# Side-chain changes in a minibinder against a Chitinophagaceae thioesterase

Target thioesterase: MQHLLESFYTVRFSDCDPFRHLNNARYIDYFLNAREDHLKHYYDMDLATFYKKGSGWVVVQHEINYLRPAAFNEKICIRTGLLEISSEHLLVEMTLLDEKKSQLKALMHTTFTPVSLNTGKREAHSNEFMEFISDKALADVDKEAISVKERIEYWQQIIRPLAITQSIIIK

Starting 65-residue minibinder: MITLEEARRRFPDADRVRVYPVPVDPDLRAVVLLYIRGDRRDRVWLYFDREGRLVDANVIKSPRR

In silico complex, binder last:
């Protein structure tokens, strides 16, 4: 899928709860770090460069669903992609999957708003940024079905292997 | 491969039709049919091979509101 970005991570001991699973609060850190990694690796977009120019983003909202635990020392896949792009906001979808990318473990939607680091106030994305980013949204998104619940269904249906899917019907 | 236009012709009673690639199997396409019946929105996921043959299906019924 075009502009669906991904990387792999290992769940660290210090990030786990007493049941040896990734702590629910730590999912947000894993997702946000992965988004920064993806921008740098796929688009050569280093957030530090924007910070030096006095531009940044703040998180307005997260919406997260936890579906399956990620275990200590498990290798996981994190995917990120843009659902909505405007001069005022970015809506990013982030998914956490098992290593084989066959099981959705968590899904998060995050709204980012551009700000001036010099003033601390919201400002629109520059024309240069909008020209760069406008063709970077996920290609295969039904814009009438972008809720977290609808996106969870989409991912659960699209990532399963067909041979296993023929033996499993989700009601 | 089945296209959106072909899917619309084959399933004219669906209120909405979408076609998605299947990343784990590039020889498949998923067709999603939305059926709106009062306060219920049911979705049918159909999986087609390269020749346009249906090879799997899954029905997801939403609860009534």
């Amino acid at each position: 899928m075009q502009h669906l970005l991904e990387s792999f991570y290992t769940v660290r001991f210090s990030d786990c709860d007493p049941f040896r699973h990734l702590n629910n609060a730590r999912y947000i850190d894993y997702f946000l770090n992965a988004r920064e990694d993806h921008l740098k690796h796929y688009y050569d977009m280093d957030l530090a460069t924007f910070y030096k120019k006095g531009s940044g983003w703040v998180v307005v909202q997260h919406e997260i669903n936890y579906l399956r635990p990620a275990a200590f020392n498990e290798k996981i896949c994190i995917r990120t992609g843009l659902l909505e792009i405007s001069s005022e906001h970015l809506l990013v979808e982030m998914t956490l999957l098992d290593e084989k990318k066959s099981q959705l473990k968590a899904l998060m939607h995050t709204t980012f708003t551009p700000v001036s680091l010099n003033t601390g106030k919201r400002e629109a994305h520059s024309n240069e940024f909008m020209e760069f980013i406008s063709d970077k949204a996920l290609a295969d998104v039904d814009k009438e079905a972008i809720s977290v619940k609808e996106r969870i269904e989409y991912w659960q249906q699209i990532i399963r292997p067909l041979a296993i899917t023929q033996s499993i019907i989700i009601k | 491969m089945i296209t959106l236009e072909e899917a619309r012709r084959r399933f004219p009673d669906a209120d909405r039709v979408r076609v998605y690639p299947v990343p784990v199997d590039p020889d498949l396409r998923a067709v999603v049919l939305l059926y709106i019946r009062g306060d219920r929105r049911d979705r049918v996921w159909l999986y087609f091979d390269r020749e346009g043959r249906l090879v799997d299906a899954n029905v997801i019924k939403s609860p009534r509101r």

The site comprised the target's acidic loop at Asp140–Glu144 and the helical stretch beyond it. Binder strand 1 faced the loop through Arg16, Arg18, Tyr20 and Pro21, while strands 3 and 4 lay against target Glu153, Tyr154, Gln157 and Leu162.

All structures and outcomes were computed, and none was confirmed by experiment. Each mutant was built from and compared with the reference, the best design up to that point.

## Pro21→Glu/Tyr47→Phe/Ser62→Arg

Applied to the starting design, these changes were predicted to favor binding, and the mutant became the reference. Binder Glu21 made a backbone hydrogen bond to target Asp140, plausibly because replacing proline freed an amide NH. Phe47, on strand 3, gave up the tyrosine's hydrogen bonds to target Gln157, and Arg62 made no lasting contact. As the binder repositioned, Arg18 switched its salt bridge from target Asp142 to Asp140. No single change could be credited.

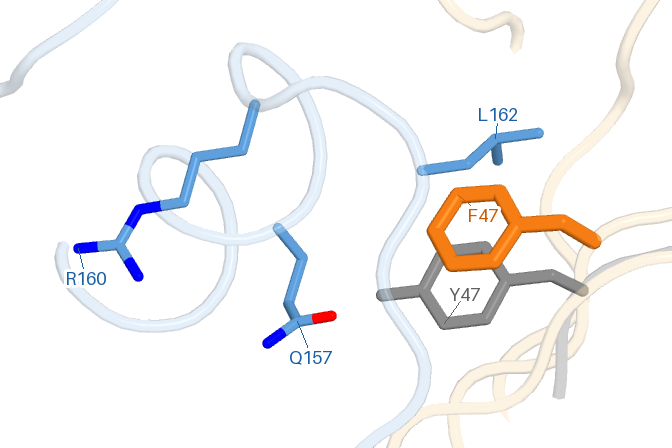
Tyr47→Phe near target Gln157, Arg160 and Leu162, with the old side chain gray, the new one orange and target residues blue. Throughout, dashed lines are the polar contacts of just the one model drawn; some don't hold up in repeat predictions, and the text doesn't count them.

## Val19→Arg/Glu21→Ile/Asp56→Phe/Arg65→Asp

The modelled interaction of this mutant lost strength against the reference. On binder strand 4, Phe56 traded a hydrogen bond to the target Ala163 backbone for nonpolar contact with Pro161 and Leu162. Ile21 kept the backbone bond, while Arg19 and Asp65 only grazed the target. The binder moved, losing the Arg18 salt bridge to target Asp140 and that of Arg43 to Glu150, which may have outweighed the added packing.

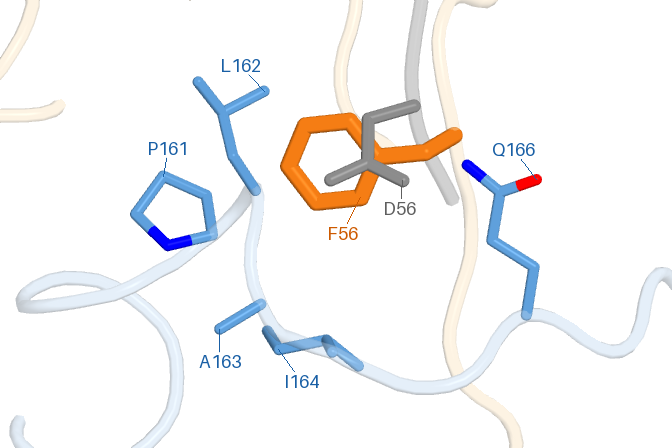
Asp56→Phe beside target Pro161, Leu162 and Ala163.

## Arg40→Lys/Ile60→Tyr/Arg62→Gln

The predicted grip of this mutant loosened. Binder positions 40 and 62 had no persistent contact before or after. On strand 4, Tyr60 kept the contact with target Glu153 and added a hydrogen bond to Gln157. The binder shifted, but its contacts did not explain the decline.

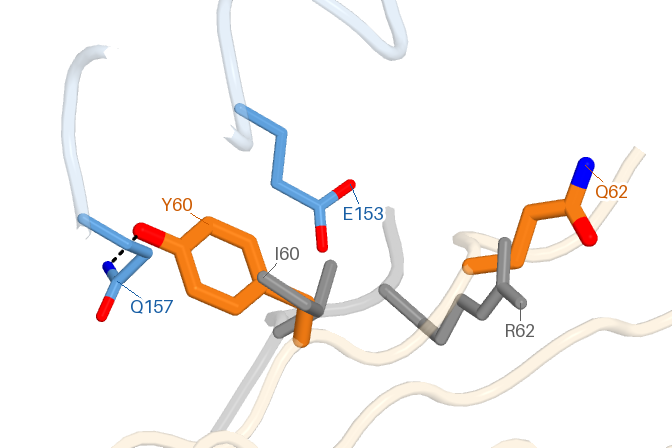
Ile60→Tyr/Arg62→Gln near target Glu153 and Gln157, with the old binder laid onto the new pose.

## Arg16→Tyr/Tyr20→Lys/Asp56→Glu/Val59→Arg

All told, this mutant was predicted to bind far more weakly, and it could not be placed reliably. In the reference, binder Arg16 had paired with target Asp142, Tyr20 had rested against Asp140 and Tyr154, and Asp56 had bonded to the Ala163 backbone. Altering these together may have undermined both ends of the interface.

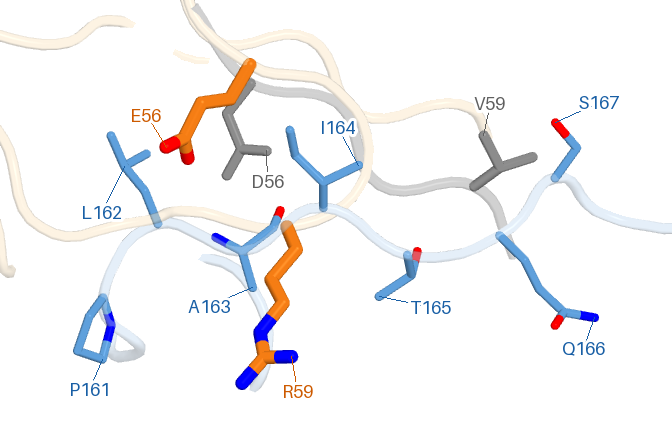
Asp56→Glu/Val59→Arg laid onto the earlier pose, near target Pro161–Ser167.

## Arg16→Lys

Incorporating Arg16→Lys was not expected to alter affinity appreciably, and the reference was retained. Binder arginine had formed a salt bridge with target Asp142 and touched Glu144; lysine, in a shifted pose, paired with both. Either cation appeared to suit this acidic loop.

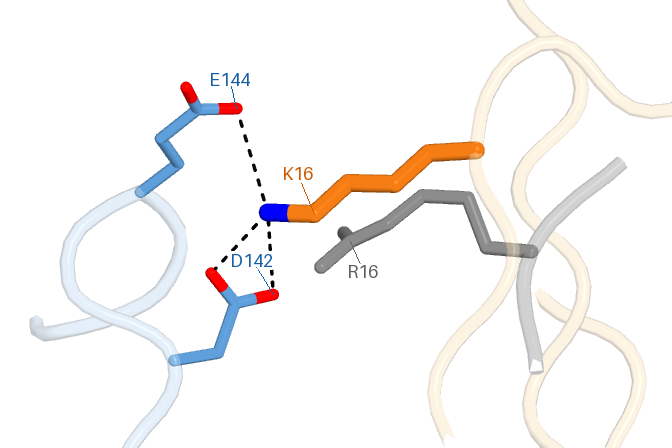
Arg16→Lys with target Asp142 and Glu144.

## Arg18→Met/Ala57→Pro/Lys61→Arg/Arg65→Lys

Once these changes were made, the binder was predicted to grip far more loosely, with no dependable pose. Methionine could not reproduce the salt bridge from binder Arg18 to target Asp140 or its hydrogen bond to the Val141 backbone. Pro57 may also have distorted strand 4. Positions 61 and 65 had not engaged the target.

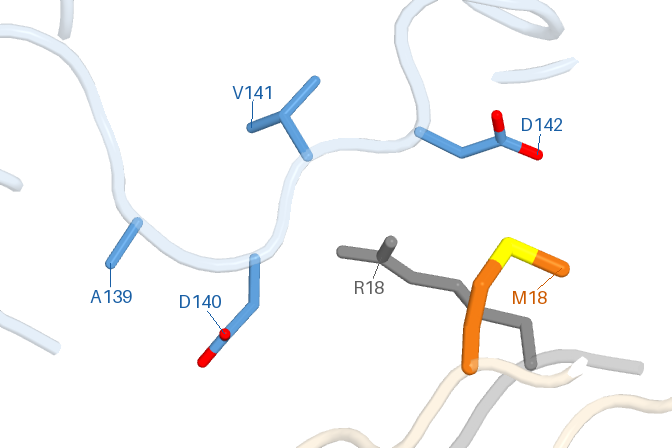
Arg18→Met beside target Asp140, Val141 and Asp142.

## Ala57→Ser

Applied to the reference, Ala57→Ser was computed to be roughly binding-neutral and was not kept. On binder strand 4, alanine had brushed target Thr165 and serine brushed Arg160, so the added hydroxyl apparently found no useful partner.

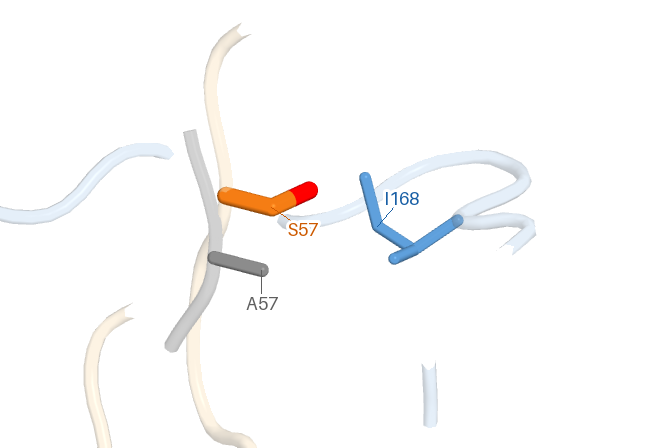
Ala57→Ser with target Ile168.

## Val24→Asp

The modelled interaction of the Val24→Asp mutant gained greatly in strength, making it the new reference. Valine, in the binder loop after strand 1, had only skimmed target Ile158 and Arg160. With the binder repositioned, aspartate formed salt bridges to target Arg79 and Lys101. The carboxylate probably supplied an anchor at a basic patch that valine could not use.

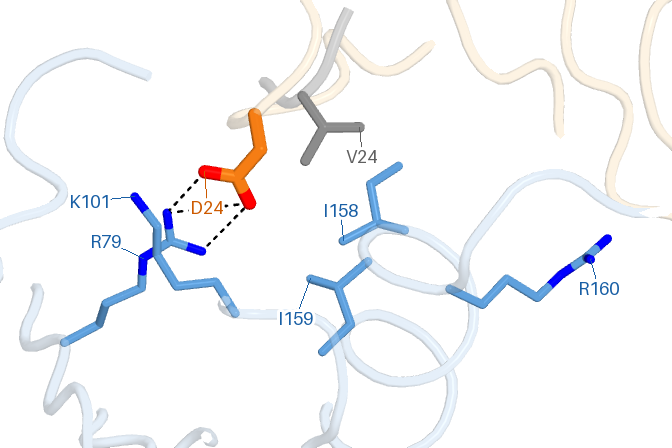
Val24→Asp among target Arg79, Lys101, Ile158 and Arg160.

## Ile36→Leu

The predicted grip of the Ile36→Leu mutant neither tightened nor loosened noticeably, and the reference stood. Neither side chain at this position on binder strand 2 engaged the target.

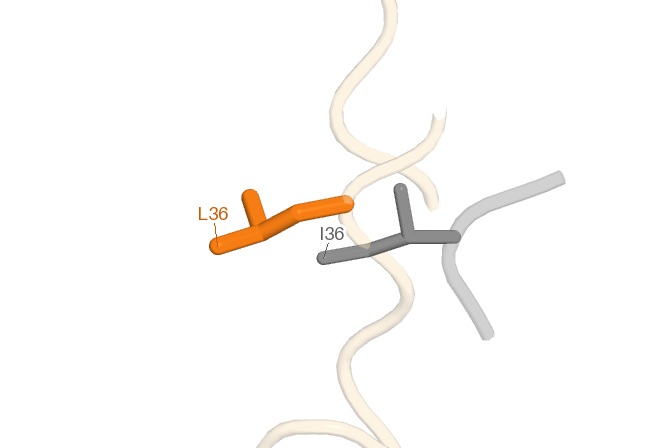
Ile36→Leu, with no target residue close enough to draw.

## Phe11→Tyr/Arg16→Lys/Leu46→Gly/Ile60→Val

All told, this mutant was predicted to bind about as well as the reference and was not adopted. Binder Lys16 again paired with target Asp142 and Glu144, and the smaller Val60 preserved isoleucine's contacts with Glu153 and Gln157. Positions 11 and 46 stayed out of the interface.

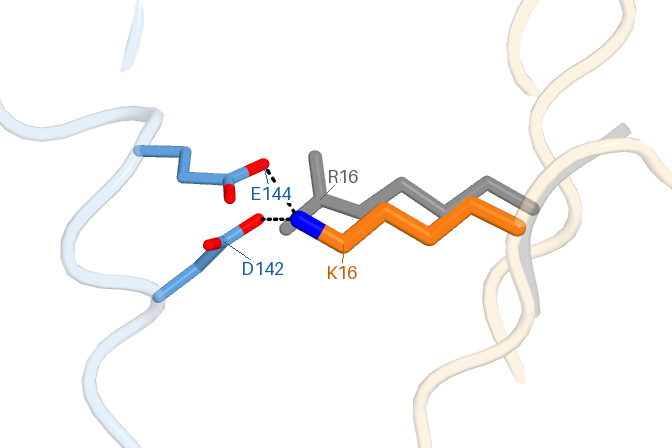
Arg16→Lys facing target Asp142 and Glu144.

## Arg16→Phe/Pro23→Leu/Arg62→Lys

Incorporating these changes was expected to reduce affinity sharply, and the pose became uncertain. Binder Phe16 removed the charge facing target Asp142. Loop residue Pro23 had nestled against target Leu4 and Ile158, and Arg62 by now paired with Glu153. Lost charge or an altered loop shape could have been responsible.

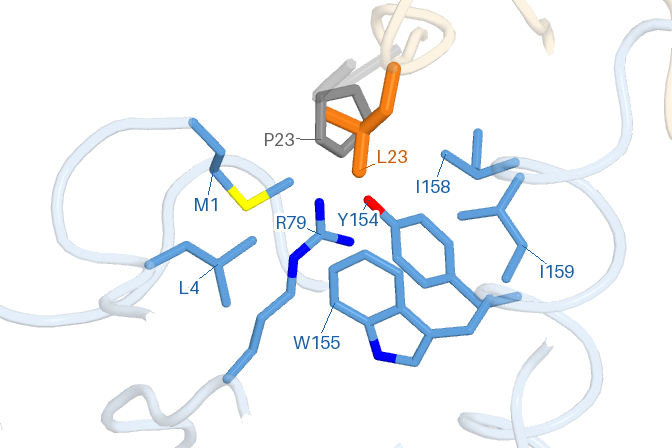
Pro23→Leu near target Leu4, Trp155 and Ile158.

## Arg16→Lys/Leu33→Ala/Arg37→Tyr/Lys61→Arg

Once these changes were made, the binder was predicted to grip more tightly, and it became the reference. Binder Lys16 bridged target Asp142 and Glu144, but that change had been neutral on its own earlier. Positions 33, 37 and 61 made no sustained contact in either form. Binder Arg41 gained a salt bridge to target Glu150, although the source of the improvement remained unclear.

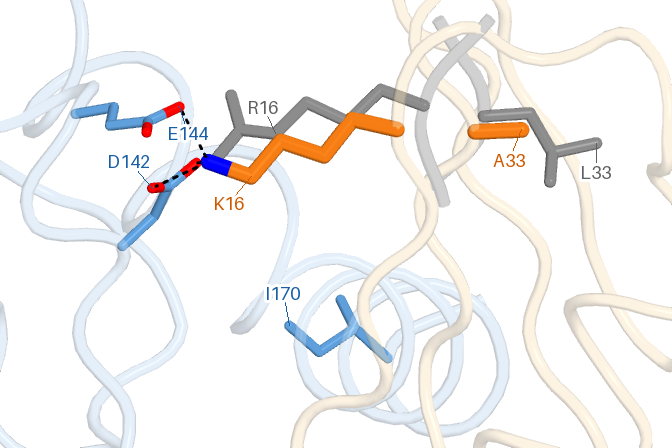
Arg16→Lys/Leu33→Ala with target Asp142, Glu144 and Ile170.

## Tyr20→Phe/Leu28→Ala/Arg41→Leu/Phe47→Leu

Applied to the reference, these changes were predicted to disfavor binding strongly, leaving no trustworthy pose. Binder Leu28 and Phe47 had both leaned on target Pro161, so shrinking them may have hollowed out that contact. The mutant also lacked the hydroxyl of Tyr20, which had lain against target Asp140, Tyr154 and Ile158, and the Arg41 charge facing Glu150.

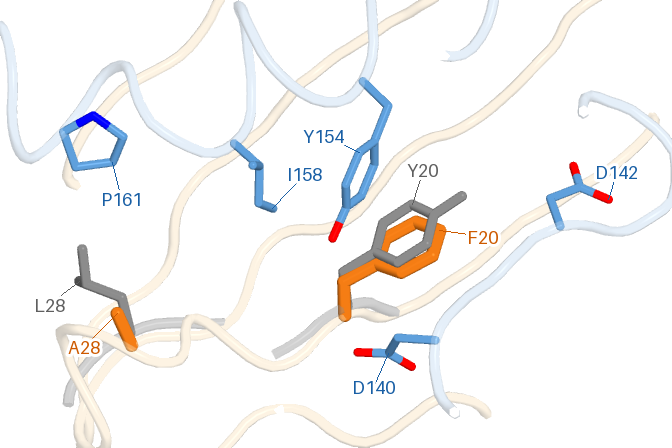
Tyr20→Phe/Leu28→Ala laid onto the earlier pose, near target Asp140, Tyr154, Ile158 and Pro161.

## Arg41→Leu/Leu46→Gly/Ala57→Glu/Ile60→Val

The modelled interaction of this mutant gained strength, and it replaced the reference. On binder strand 3, Leu41 gave up the salt bridge to target Glu150, evidently a dispensable one, and Gly46 made no contact. Val60 still met target Glu153 and Gln157, while Tyr20 lost touch with Ile158. Glu57, like alanine, only grazed target Arg160. Charge attraction there was conceivable, but the contacts did not account for the gain.

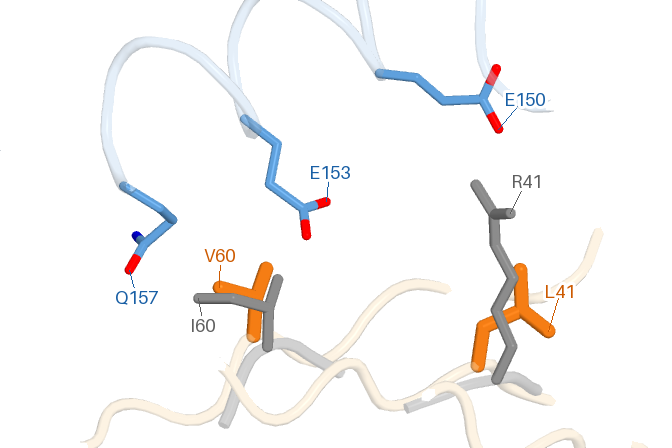
Ile60→Val/Arg41→Leu with target Glu150, Glu153 and Gln157.

## Asp24→Leu

The predicted grip of the Asp24→Leu mutant loosened greatly. Leucine touched target Ser102 and Leu162 but could not keep the salt bridges to Arg79 and Lys101. Nearby, binder Glu21 lost its backbone bond to target Asp140 and Pro23 left Leu4, suggesting that the aspartate had also held the surrounding segment in place.

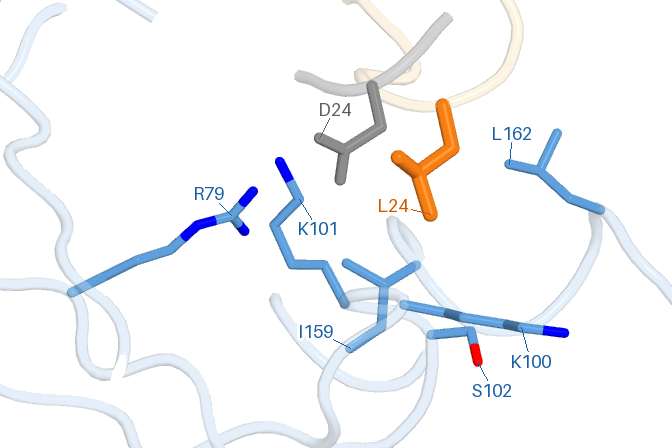
Asp24→Leu near target Arg79, Lys101, Ser102 and Leu162.

## Arg18→Leu

All told, the Arg18→Leu mutant was predicted to bind more weakly. Leucine retained contact with target Asp142 but lost the salt bridge to Asp140 and the hydrogen bond to the Val141 backbone. Nonpolar bulk thus seemed a poor substitute for the guanidinium group on binder strand 1.

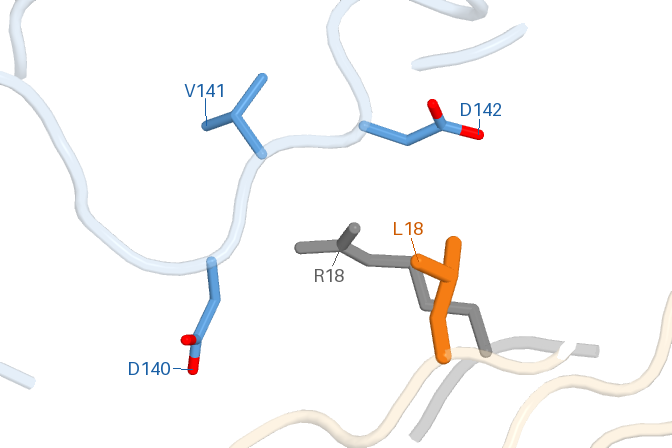
Arg18→Leu beside target Asp140, Val141 and Asp142.

## Arg18→Lys/Val22→Ile/Asp24→Phe/Phe47→Tyr

Incorporating these changes was expected to reduce affinity greatly. Binder Phe24 exchanged its position's salt bridges for nonpolar contact with target Ile158, Ile159 and Leu162, and Glu21 and Pro23 lost the same contacts as with Leu24. Lys18 paired with target Asp140 but missed the Val141 backbone, and Ile22 remained marginal. Tyr47 restored hydrogen bonds to target Gln157 without rescuing the mutant. Losing Asp24 was a likely contributor.

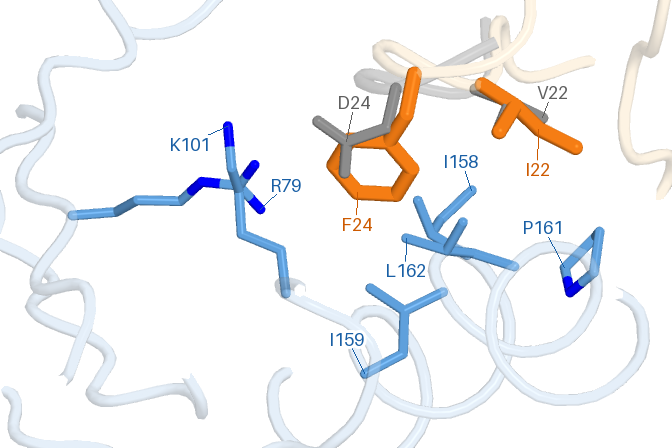
Asp24→Phe/Val22→Ile near target Arg79, Lys101, Ile158 and Leu162.

## Arg43→Met/Asp56→Pro/Val60→Ser/Arg62→Asp

Once these changes were made, the binder was predicted to grip far more loosely, and its placement was unresolved. Binder Arg43 had formed salt bridges with target Glu150 and Glu153, Arg62 with Glu153, and Asp56 with Arg160. All were removed, and Asp62 may have repelled Glu153. Ser60 also offered less nonpolar surface than valine.

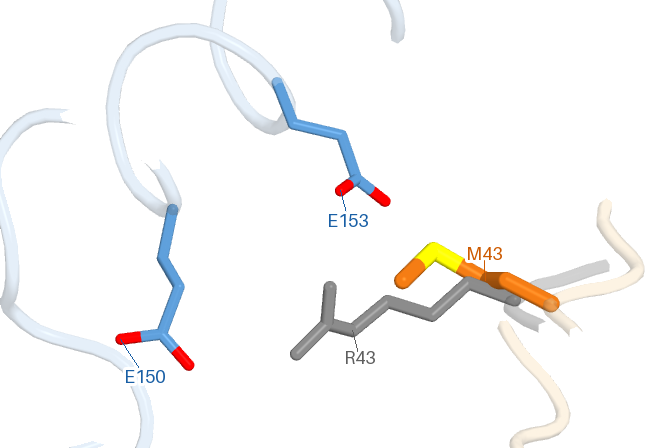
Arg43→Met laid onto the earlier pose, near target Glu150 and Glu153.

## Arg18→Lys/Val19→Ala/Glu57→Ser/Arg62→Gln

Applied to the reference, these changes were predicted to disfavor binding strongly. Binder Lys18 kept only its contact with target Asp142, while Ala19 and Ser57 replaced marginal contacts. Gln62 and the unchanged Arg43 both lost salt bridges to target Glu153, and Asp24 and Leu28 withdrew from Leu162 and Pro161, respectively. Weaker charge pairing at both acidic patches probably contributed.

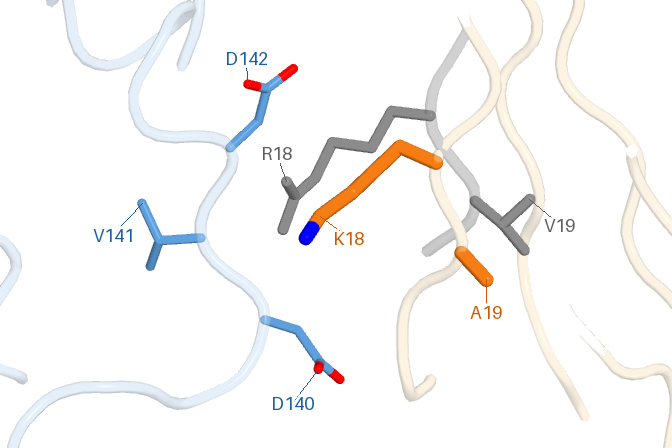
Arg18→Lys/Val19→Ala beside target Asp140, Val141 and Asp142.

## Final design and requirements of the site

The best design carried Pro21→Glu/Tyr47→Phe/Ser62→Arg, Val24→Asp, Arg16→Lys/Leu33→Ala/Arg37→Tyr/Lys61→Arg and Arg41→Leu/Leu46→Gly/Ala57→Glu/Ile60→Val. It was predicted to bind far better than the starting design, through a confidently modelled interface.

Final sequence: MITLEEARRRFPDADKVRVYEVPDDPDLRAVVALYIYGDRLDRVWGFFDREGRLVDENVVRRPRR

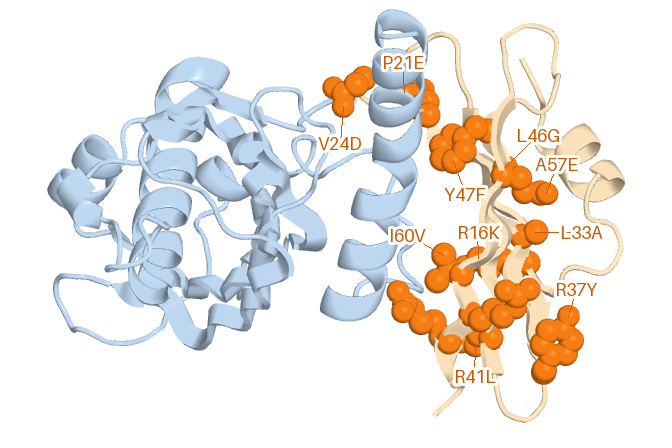
The final complex, with the target pale blue, the binder pale orange and side chains differing from the start as orange spheres.

The predictions favored charges matched to each patch of the target. Single changes gave the clearest evidence: aspartate at binder position 24 for target Arg79 and Lys101, arginine at 18 for Asp140 and the Val141 backbone, and either lysine or arginine at 16 for Asp142 and Glu144. Combined changes suggested keeping binder Arg43 and Arg62 against target Glu153, Asp56 against Arg160, and a backbone free to hydrogen-bond at 21.

Between these charges, the favored design placed binder Tyr20 against target Tyr154, Pro23 against Leu4 and Ile158, and Leu28 and Phe47 against Pro161, with valine or isoleucine tolerated at 60. Binder Trp45 and Asn58 hydrogen-bonded to target Glu153 and Gln157, respectively, but were never varied. The predictions argued against hydrophobic residues at 18 and 24 and, less directly, against uncharged residues at 16, prolines in strand 4 and smaller side chains around target Pro161.